User: What surface of the flagellar biosynthesis protein FliS from Rhodobacterales does this nanobody cover?

Target: MRDKPMNELSPQMIYKRTQATAVPELNDVHDLIYVTLKELHRSLAVLNEKPTFGSDVHNNHSSRALTALYVLQVSLDFDRGGEIATNLFKLYEYCRSQLVGLSTRDESADISTSLTIITELLDAWKRIK

Starting nanobody: QVQLQESGGGLVQPGGSLRLSCAASGDNLDKYFFGWYRQAPGHQRELVAVKLAESITDYTESVKGRFTISRDNARKMVYLQMNSLKPEDTAVYYCNALSMGSLVRGGESDDYWGQGTQVTVSS

The two are predicted to dock like this:
């Protein structure tokens, strides 16, 4: 069993540690990012329909969305990606802040913009084949 | 492999406009983010603009509102429209293709550059 700090783990290992159930091995980090964006998009779409606060649907998708954002943010390579990686981190941080707002009953929280951002990023990553 | 060729540079007066073009060729162009960088004499190369998705673009602060990056996938072209040019915009401008894997730890990294095109804004 490996007890390494999260910042020393590969993105694939971080993804595995954050999942509630066992997941298939993801050998390609492009597939990892694509799957993570797809899960984030799905949960944002559900949350954008404004499920009842405190319901299982709300809580489950809020938790899934925050976990996906965590994986996306810790997976960034700032050395090779430079300012582009920094800009992506800021986009993810915006999405995270809106999800936190939703979880604390901030009526100004805006999931629709986050859904739009993630939809476009998912489409860009979907073309990797 | 990706090859990039810039064009459209030249001499322009302050306040003028130029449109830079970048012709891209090669395999799997969809797996890259395309952007423009510039390098003035004695300075490090800096990001000017990048297109992350259809409606998601980023610009360095000094060019916001004046420069616009766009991409024509059918023609395999990337453009930089430069308006309200200033003497400090004088630089060699480079087209860049950065693989999406370069943004992810453990991803396969590809980074391609054109030869550059000179933009000179006379002061």
């Amino acid at each position: 069993m490996r007890d390494k700090p999260m910042n020393e783990l590969s993105p694939q290992m971080i993804y595995k540690r954050t999942q509630a159930t066992a997941v298939p091995e993801l050998n390609d980090v492009h597939d990892l990012i694509y799957v993570t964006l797809k899960e984030l998009h799905r949960s944002l779409a559900v949350l954008n329909e404004k499920p009842t606060f405190g319901s299982d649907v709300h809580n489950n998708h809020s938790s899934r969305a925050l976990t996906a954002l965590y994986v996306l943010q810790v997976s960034l390579d700032f050395d090779r990606g430079g300012e582009i990686a920094t800009n992506l981190f800021k986009l993810y941080e915006y999405c995270r802040s809106q999800l936190v707002g939703l979880s604390t009953r901030d009526e100004s929280a805006d999931i629709s913009t986050s859904l739009t951002i993630i939809t476009e990023l998912l489409d860009a990553w979907k073309r990797i084949k | 492999q990706v090859q990039l060729q810039e064009s459209g540079g030249g001499l322009v007066q302050p306040g003028g406009s130029l449109r830079l073009s970048c012709a891209a060729s090669g395999d799997n162009l969809d797996k890259y983010f395309f952007g423009w960088y510039r390098q003035a004499p004695g300075h490090q190369r800096e990001l000017v603009a990048v297109k992350l998705a259809e409606s998601i673009t980023d610009y360095t602060e000094s060019v916001k509102g004046r420069f616009t990056i766009s991409r024509d996938n059918a023609r395999k072209m990337v453009y930089l429209q430069m308006n309200s040019l200033k003497p400090e915009d004088t630089a060699v401008y480079y087209c860049n293709a950065l693989s999406m894997g370069s943004l992810v730890r453990g991803g396969e990294s590809d980074d391609y550059w054109g030869q550059g095109t000179q933009v000179t804004v006379s002061s």

Expert: It covers a largely helical face and a neighbouring loop. The nanobody's CDR2 lies against target Asn87, Leu91 and Glu120, while CDR3 reaches from Trp125 to the loop bearing Asp77 and Arg80. Numbering is sequential along each chain, not an antibody scheme. All structures and outcomes here are computed rather than measured.

User: The first candidate is M100K, in CDR3. How does it fare?

Expert: It is predicted to strengthen binding. Like methionine, lysine rests against target Trp125 and Ile128, but it also hydrogen-bonds to the backbone of Ala124. A long chain with a polar tip plausibly suits this helix end. M100K enters the working design.

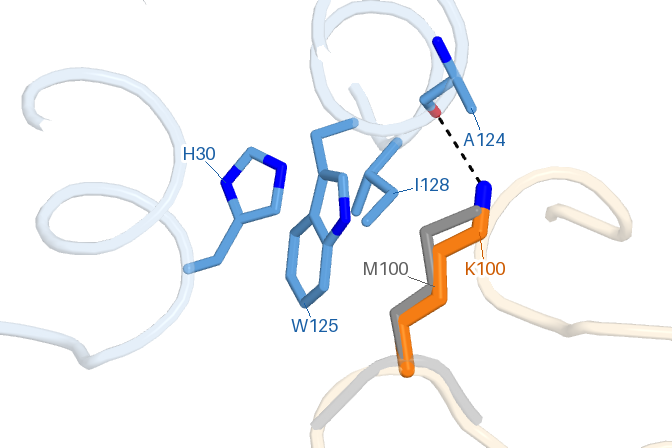
M100K near target Ala124, Trp125 and Ile128, with the old side chain gray, the new one orange and target residues blue. These views use one predicted model apiece and draw its polar contacts as dashes; only those that persist from model to model count as bonds in the text.

User: What about S102D with G106V, both in CDR3?

Expert: Predicted binding is greatly reduced. Both positions had little contact before; now Asp102 forms a salt bridge with target Arg80, and Val106 meets Val29 and bonds to Arg80 through its backbone. However, binder Val104 loses its bond to Arg80, and binder Arg105 lets go of Leu9 and Pro11. The new contacts may come at the expense of the loop's fit.

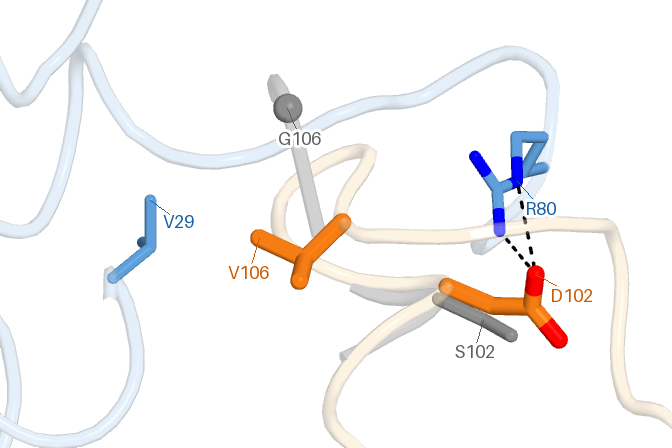
S102D and G106V beside target Val29 and Arg80.

User: And A53V in CDR2, with V104M and G106R in CDR3?

Expert: This candidate is far inferior by the score. Val53 adds target Leu121 and Met104 adds Trp125, while Arg106, like glycine, hardly reaches the target. Binder Ile56 loses Glu120 and Leu121, and Lys100 loses its hydrogen bond. The larger side chains may displace their neighbours, though no single replacement can be blamed.

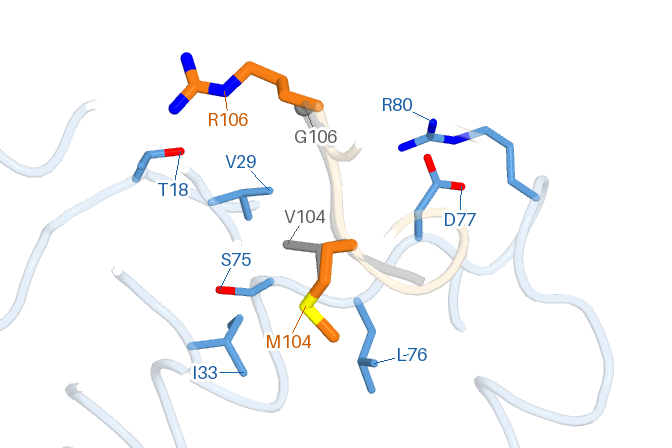
V104M and G106R with target Val29, Ile33 and Arg80.

User: What happens with L52M and S55G in CDR2, plus L103K in CDR3?

Expert: They are predicted to be very damaging, and the complex cannot be modelled reliably. In the working design, Leu52 only grazes the target, Ser55 hydrogen-bonds to Glu120, and Leu103 lies against Gly81, Ile84 and Ala85. Removing a hydroxyl and placing a charge at a nonpolar patch could both hurt, but there are no dependable new contacts to judge from.

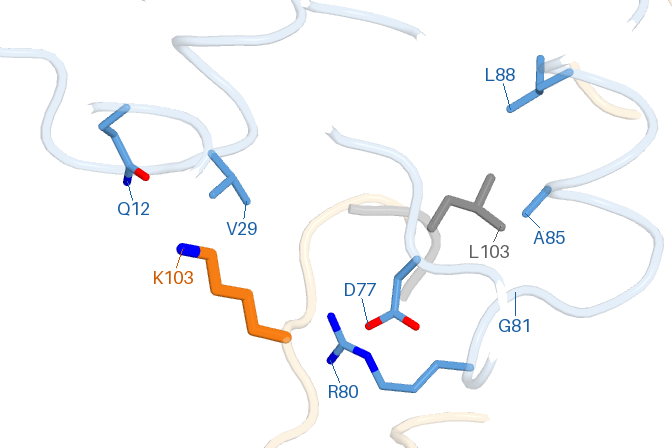
L103K laid onto the earlier design's pose, near target Arg80, Gly81 and Ala85.

User: How do L52F and I56V do in CDR2?

Expert: The pair is predicted to be advantageous. Where leucine made only glancing contact, Phe52 settles against target Ile84, Asn87, Leu88 and Leu91. The smaller Val56 keeps Ile117 and Glu120 but gives up Leu121, and binder Asp58 loses its hydrogen bond to Asn87. The ring probably fills this mostly hydrophobic surface better, although its effect is not isolated. Both replacements are carried forward.

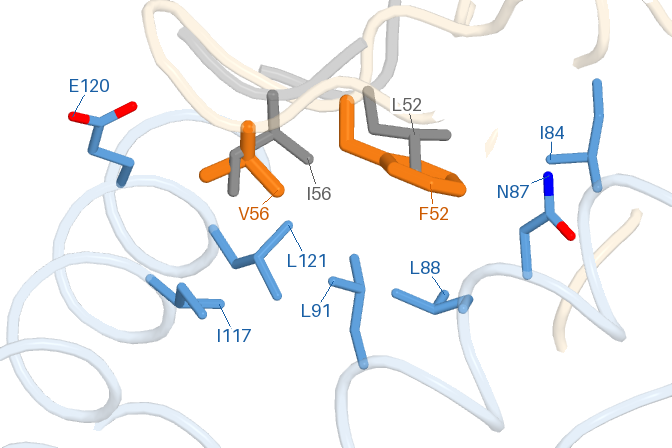
L52F and I56V against target Ile84, Leu88, Leu91, Ile117 and Glu120.

User: Next come E54K and S55N in CDR2, with R105K in CDR3.

Expert: Predicted binding is essentially unchanged. Position 54 bonds to target Glu120 through its backbone, which survives the charge reversal, and Asn55 keeps serine's hydrogen bonds to that residue. Lys105 loses arginine's reach to Leu9 and Pro11 but still holds Val74 through Asp77. The preserved bonds may explain the tie, and the working design stays as it is.

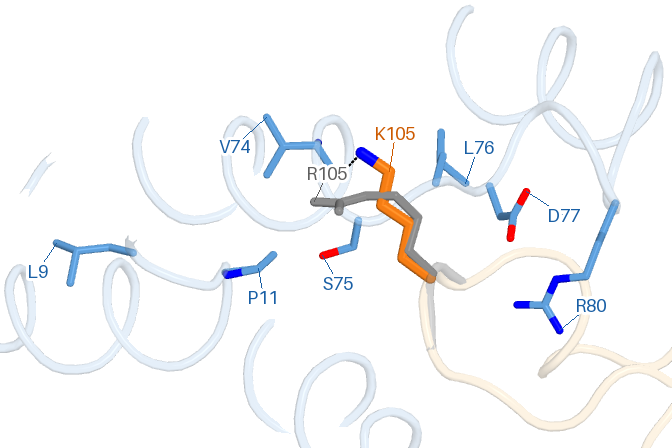
R105K beside target Leu9, Pro11 and the stretch from Val74 to Asp77.

User: What if R105K comes with D58S in CDR2 and L103A in CDR3?

Expert: That combination is superior by the score. Ser58 touches target Asn87 as aspartate did, and Lys105 again holds Val74 through Asp77. Ala103 keeps the backbone bond to Asp77 but sheds leucine's contacts with Gly81, Ile84 and Ala85. Binder Phe33 now meets Ile84 and Leu88, while Lys100 loses its bond to Ala124. Trimming may let the nanobody seat more closely, but the credit is shared, and all three join the working design.

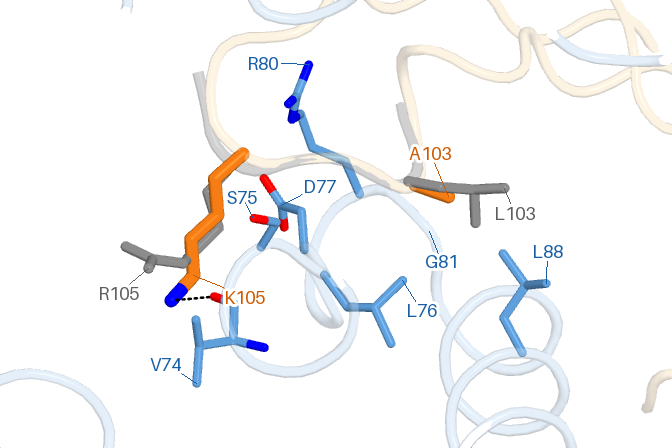
R105K and L103A along target Val74 to Asp77, Arg80 and Gly81.

User: How about E54Y in CDR2, with L98D and S102A in CDR3?

Expert: These are predicted to weaken binding. Tyr54 and Ala102 retain backbone bonds to target Glu120 and Gly81, respectively. Leu98 lay against Gly81 and Ile84, which aspartate scarcely reaches, and binder Phe33 loses Leu88. A short, charged side chain is probably a poor partner for that nonpolar patch, though the other replacements may contribute.

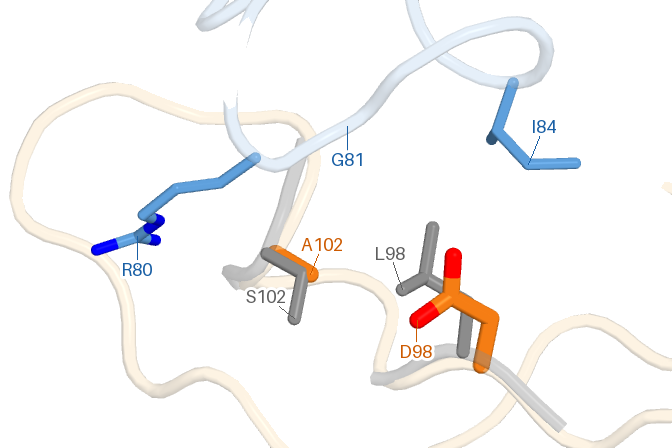
S102A and L98D near target Arg80, Gly81 and Ile84.

User: Suppose S55N is combined with the reversions K100M and K105R.

Expert: Together they are predicted to be tolerated, with no clear gain, so none is kept. Asn55 maintains the bonds to target Glu120, Met100 covers the same Ala124, Trp125 and Ile128 as lysine, and Arg105 regains Leu9 and Pro11. Lysine's earlier advantage at 100 may depend on its surroundings, or be offset here.

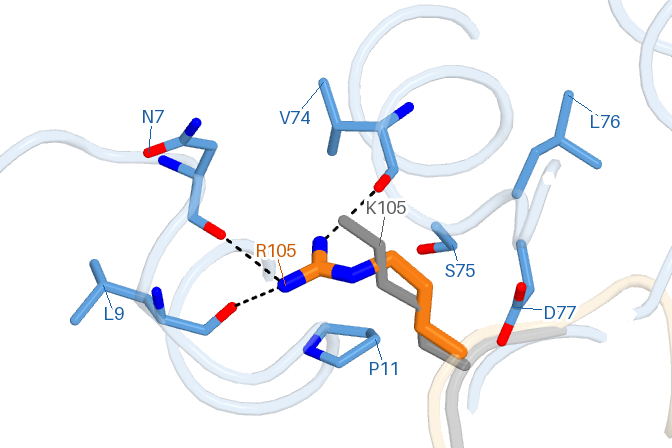
K105R with target Leu9, Pro11 and Val74 to Asp77.

User: What do S58I in CDR2 and G107W in CDR3 do?

Expert: Predicted binding drops sharply. Ile58 adds target Leu91 to serine's contact with Asn87. Trp107 keeps glycine's backbone bond to Arg80 and spreads over Val29, His30, Trp125 and Ile128, while binder Leu47 loses Ile84. The contacts do not account for so large a drop; strain from replacing a loop glycine is one possibility.

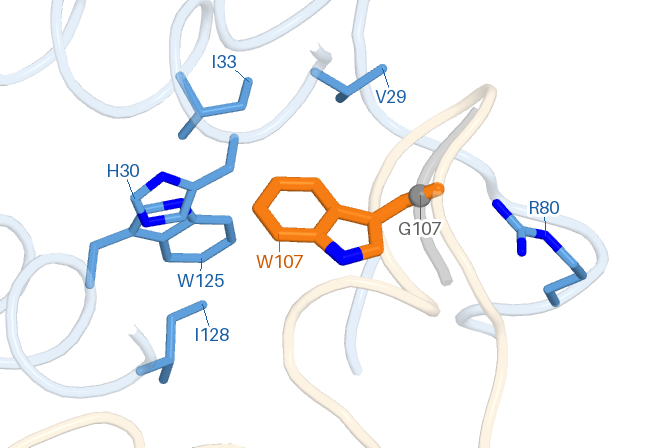
G107W among target Val29, His30, Arg80, Trp125 and Ile128.

User: And V50H in CDR2, with N96P at the base of CDR3?

Expert: By the score, this is much inferior. His50 keeps valine's contact with target Ile84, adds Glu83 and hydrogen-bonds to Asn87; position 96 goes from marginal contact to nothing consistent. Binder Leu47 loses Ile84 and its backbone bond to Glu83, and Phe33 loses Leu88. Histidine may crowd this region, or proline may distort the strand supporting CDR3.

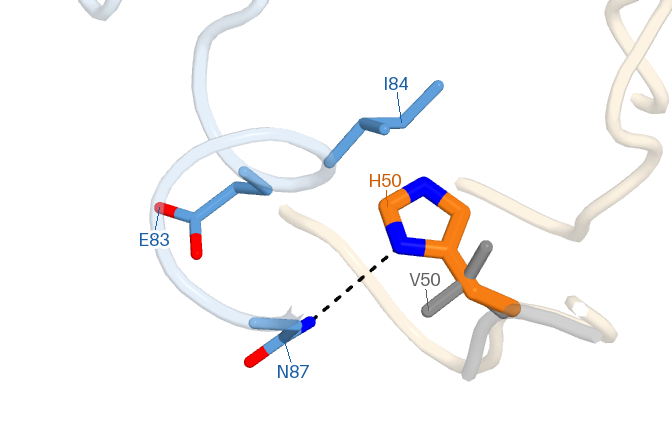
V50H beside target Glu83, Ile84 and Asn87.

User: What does G106V do alone?

Expert: It is predicted to be damaging. Valine gains contact with target Val29 and a backbone bond to Arg80, both of which glycine only brushed, but binder Asp30 loses Arg127. Since every candidate replacing Gly106 falls behind, the loop may need glycine's flexibility or small size here.

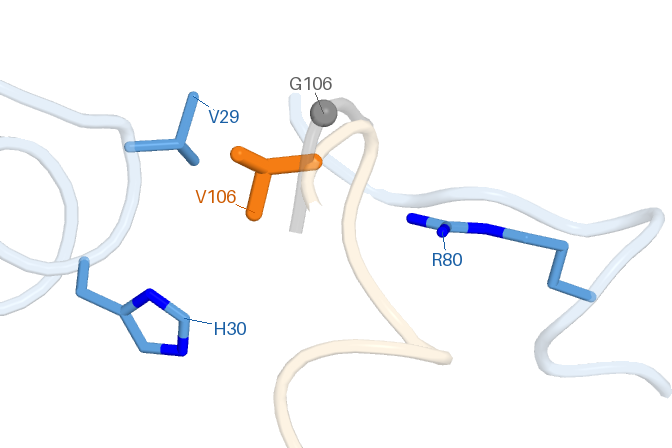
G106V near target Val29, His30 and Arg80.

User: How do F33Y in CDR1 and K100F in CDR3 compare?

Expert: Predicted binding stays about level, and neither is adopted. Tyr33 touches target Ile84 and Leu88 as phenylalanine did, and Phe100 takes over lysine's contacts with Ala124, Trp125 and Ile128. Position 100 seems to accept various large side chains that can cover this patch.

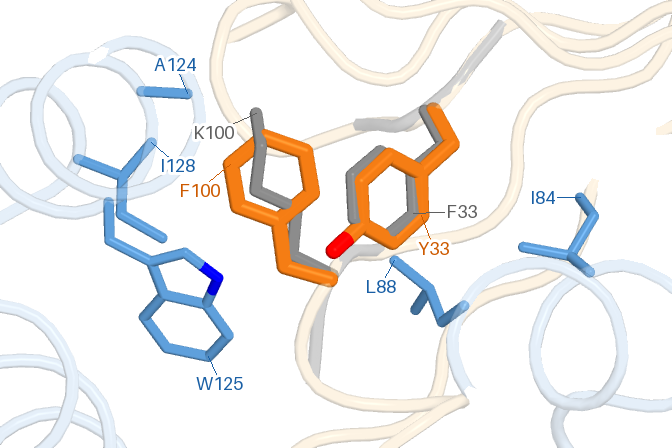
K100F and F33Y with target Ile84, Leu88, Ala124, Trp125 and Ile128.

User: What about F52I and A53G in CDR2, with G107P in CDR3?

Expert: The set is predicted to weaken binding. Ile52 keeps target Leu88 and Leu91 and gains Leu121, but loses the ring's contacts with Ile84 and Asn87. Gly53 largely leaves Glu120. Pro107, lacking an amide hydrogen, loses the backbone bond to Arg80, although binder Gly106 and Glu108 now bond there. Any of these losses could contribute.

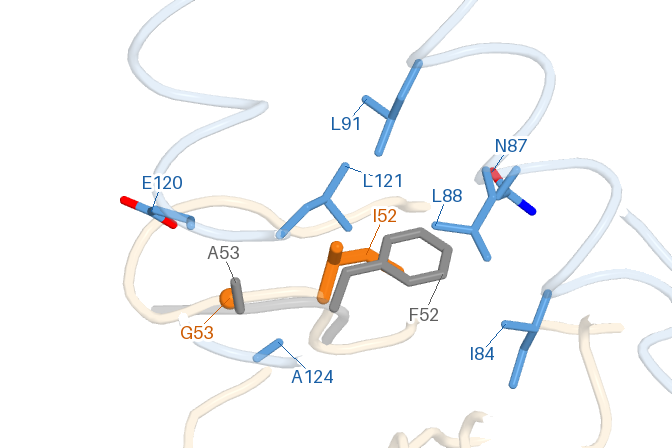
F52I and A53G near target Ile84, Asn87, Leu88, Leu91 and Glu120.

User: And E54Y with S102A and A103G?

Expert: Predicted binding is reduced. In CDR3, Ala102 and Gly103 preserve the backbone bonds to target Gly81 and Asp77, but in CDR2, Tyr54 loses the one to Glu120. That loss, or a looser CDR3, might be responsible. E54Y and S102A appear together in both candidates containing them, so their effects cannot be separated.

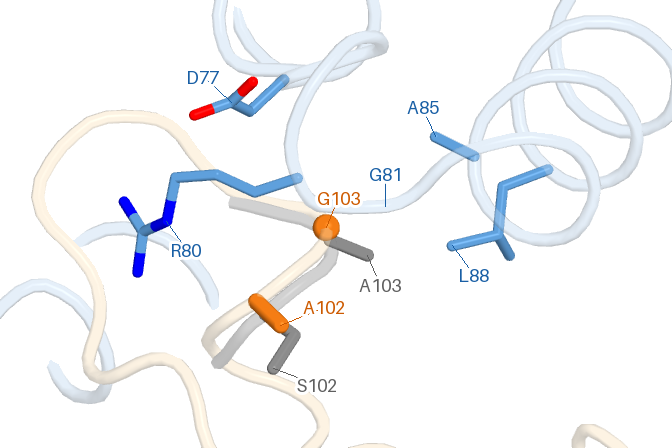
A103G and S102A beside target Asp77, Arg80 and Gly81.

User: Which design is best overall?

Expert: The working design carrying L52F, I56V, D58S, M100K, L103A and R105K. Its predicted binding is much improved over the start, and its interface is modelled with confidence.

Final nanobody: QVQLQESGGGLVQPGGSLRLSCAASGDNLDKYFFGWYRQAPGHQRELVAVKFAESVTSYTESVKGRFTISRDNARKMVYLQMNSLKPEDTAVYYCNALSKGSAVKGGESDDYWGQGTQVTVSS

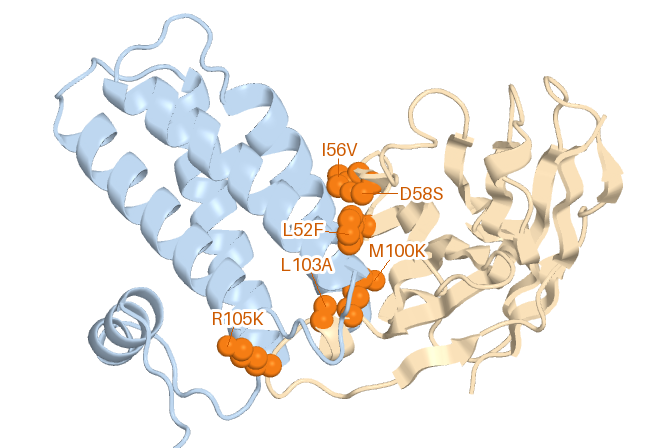
The final complex, with the target pale blue, the nanobody pale orange and side chains that differ from the start as orange spheres.

User: So what does this target want from a binder?

Expert: The predictions favor nonpolar cover over target Ile84, Leu88 and Leu91, supplied by aromatic rings at binder positions 33 and 52 and by Leu47, Val50, Val56 and Leu98. Target Glu120 suits a small hydrogen-bonding side chain at 55, serine or asparagine, supported by backbone bonds. The patch at Ala124, Trp125 and Ile128 takes a large side chain at 100, with lysine preferred early on and methionine or phenylalanine tolerated in later combinations.

Along the target stretch from Val74 to Gly81, the predictions favor backbone hydrogen bonds from binder positions 102 to 105 and 107, with lysine or arginine at 105 and Val104 against target Val29 and Ile33. Small residues at 58 and 103 belong to the best combination.

They disfavor replacing binder Gly106 and, less certainly because the replacements came in groups, replacing Gly107, placing charge at 98 or 103, or combining histidine at 50 with proline at 96. Extra contacts often accompany weaker predicted binding here, so they are a poor reason to disturb the fit of the loops.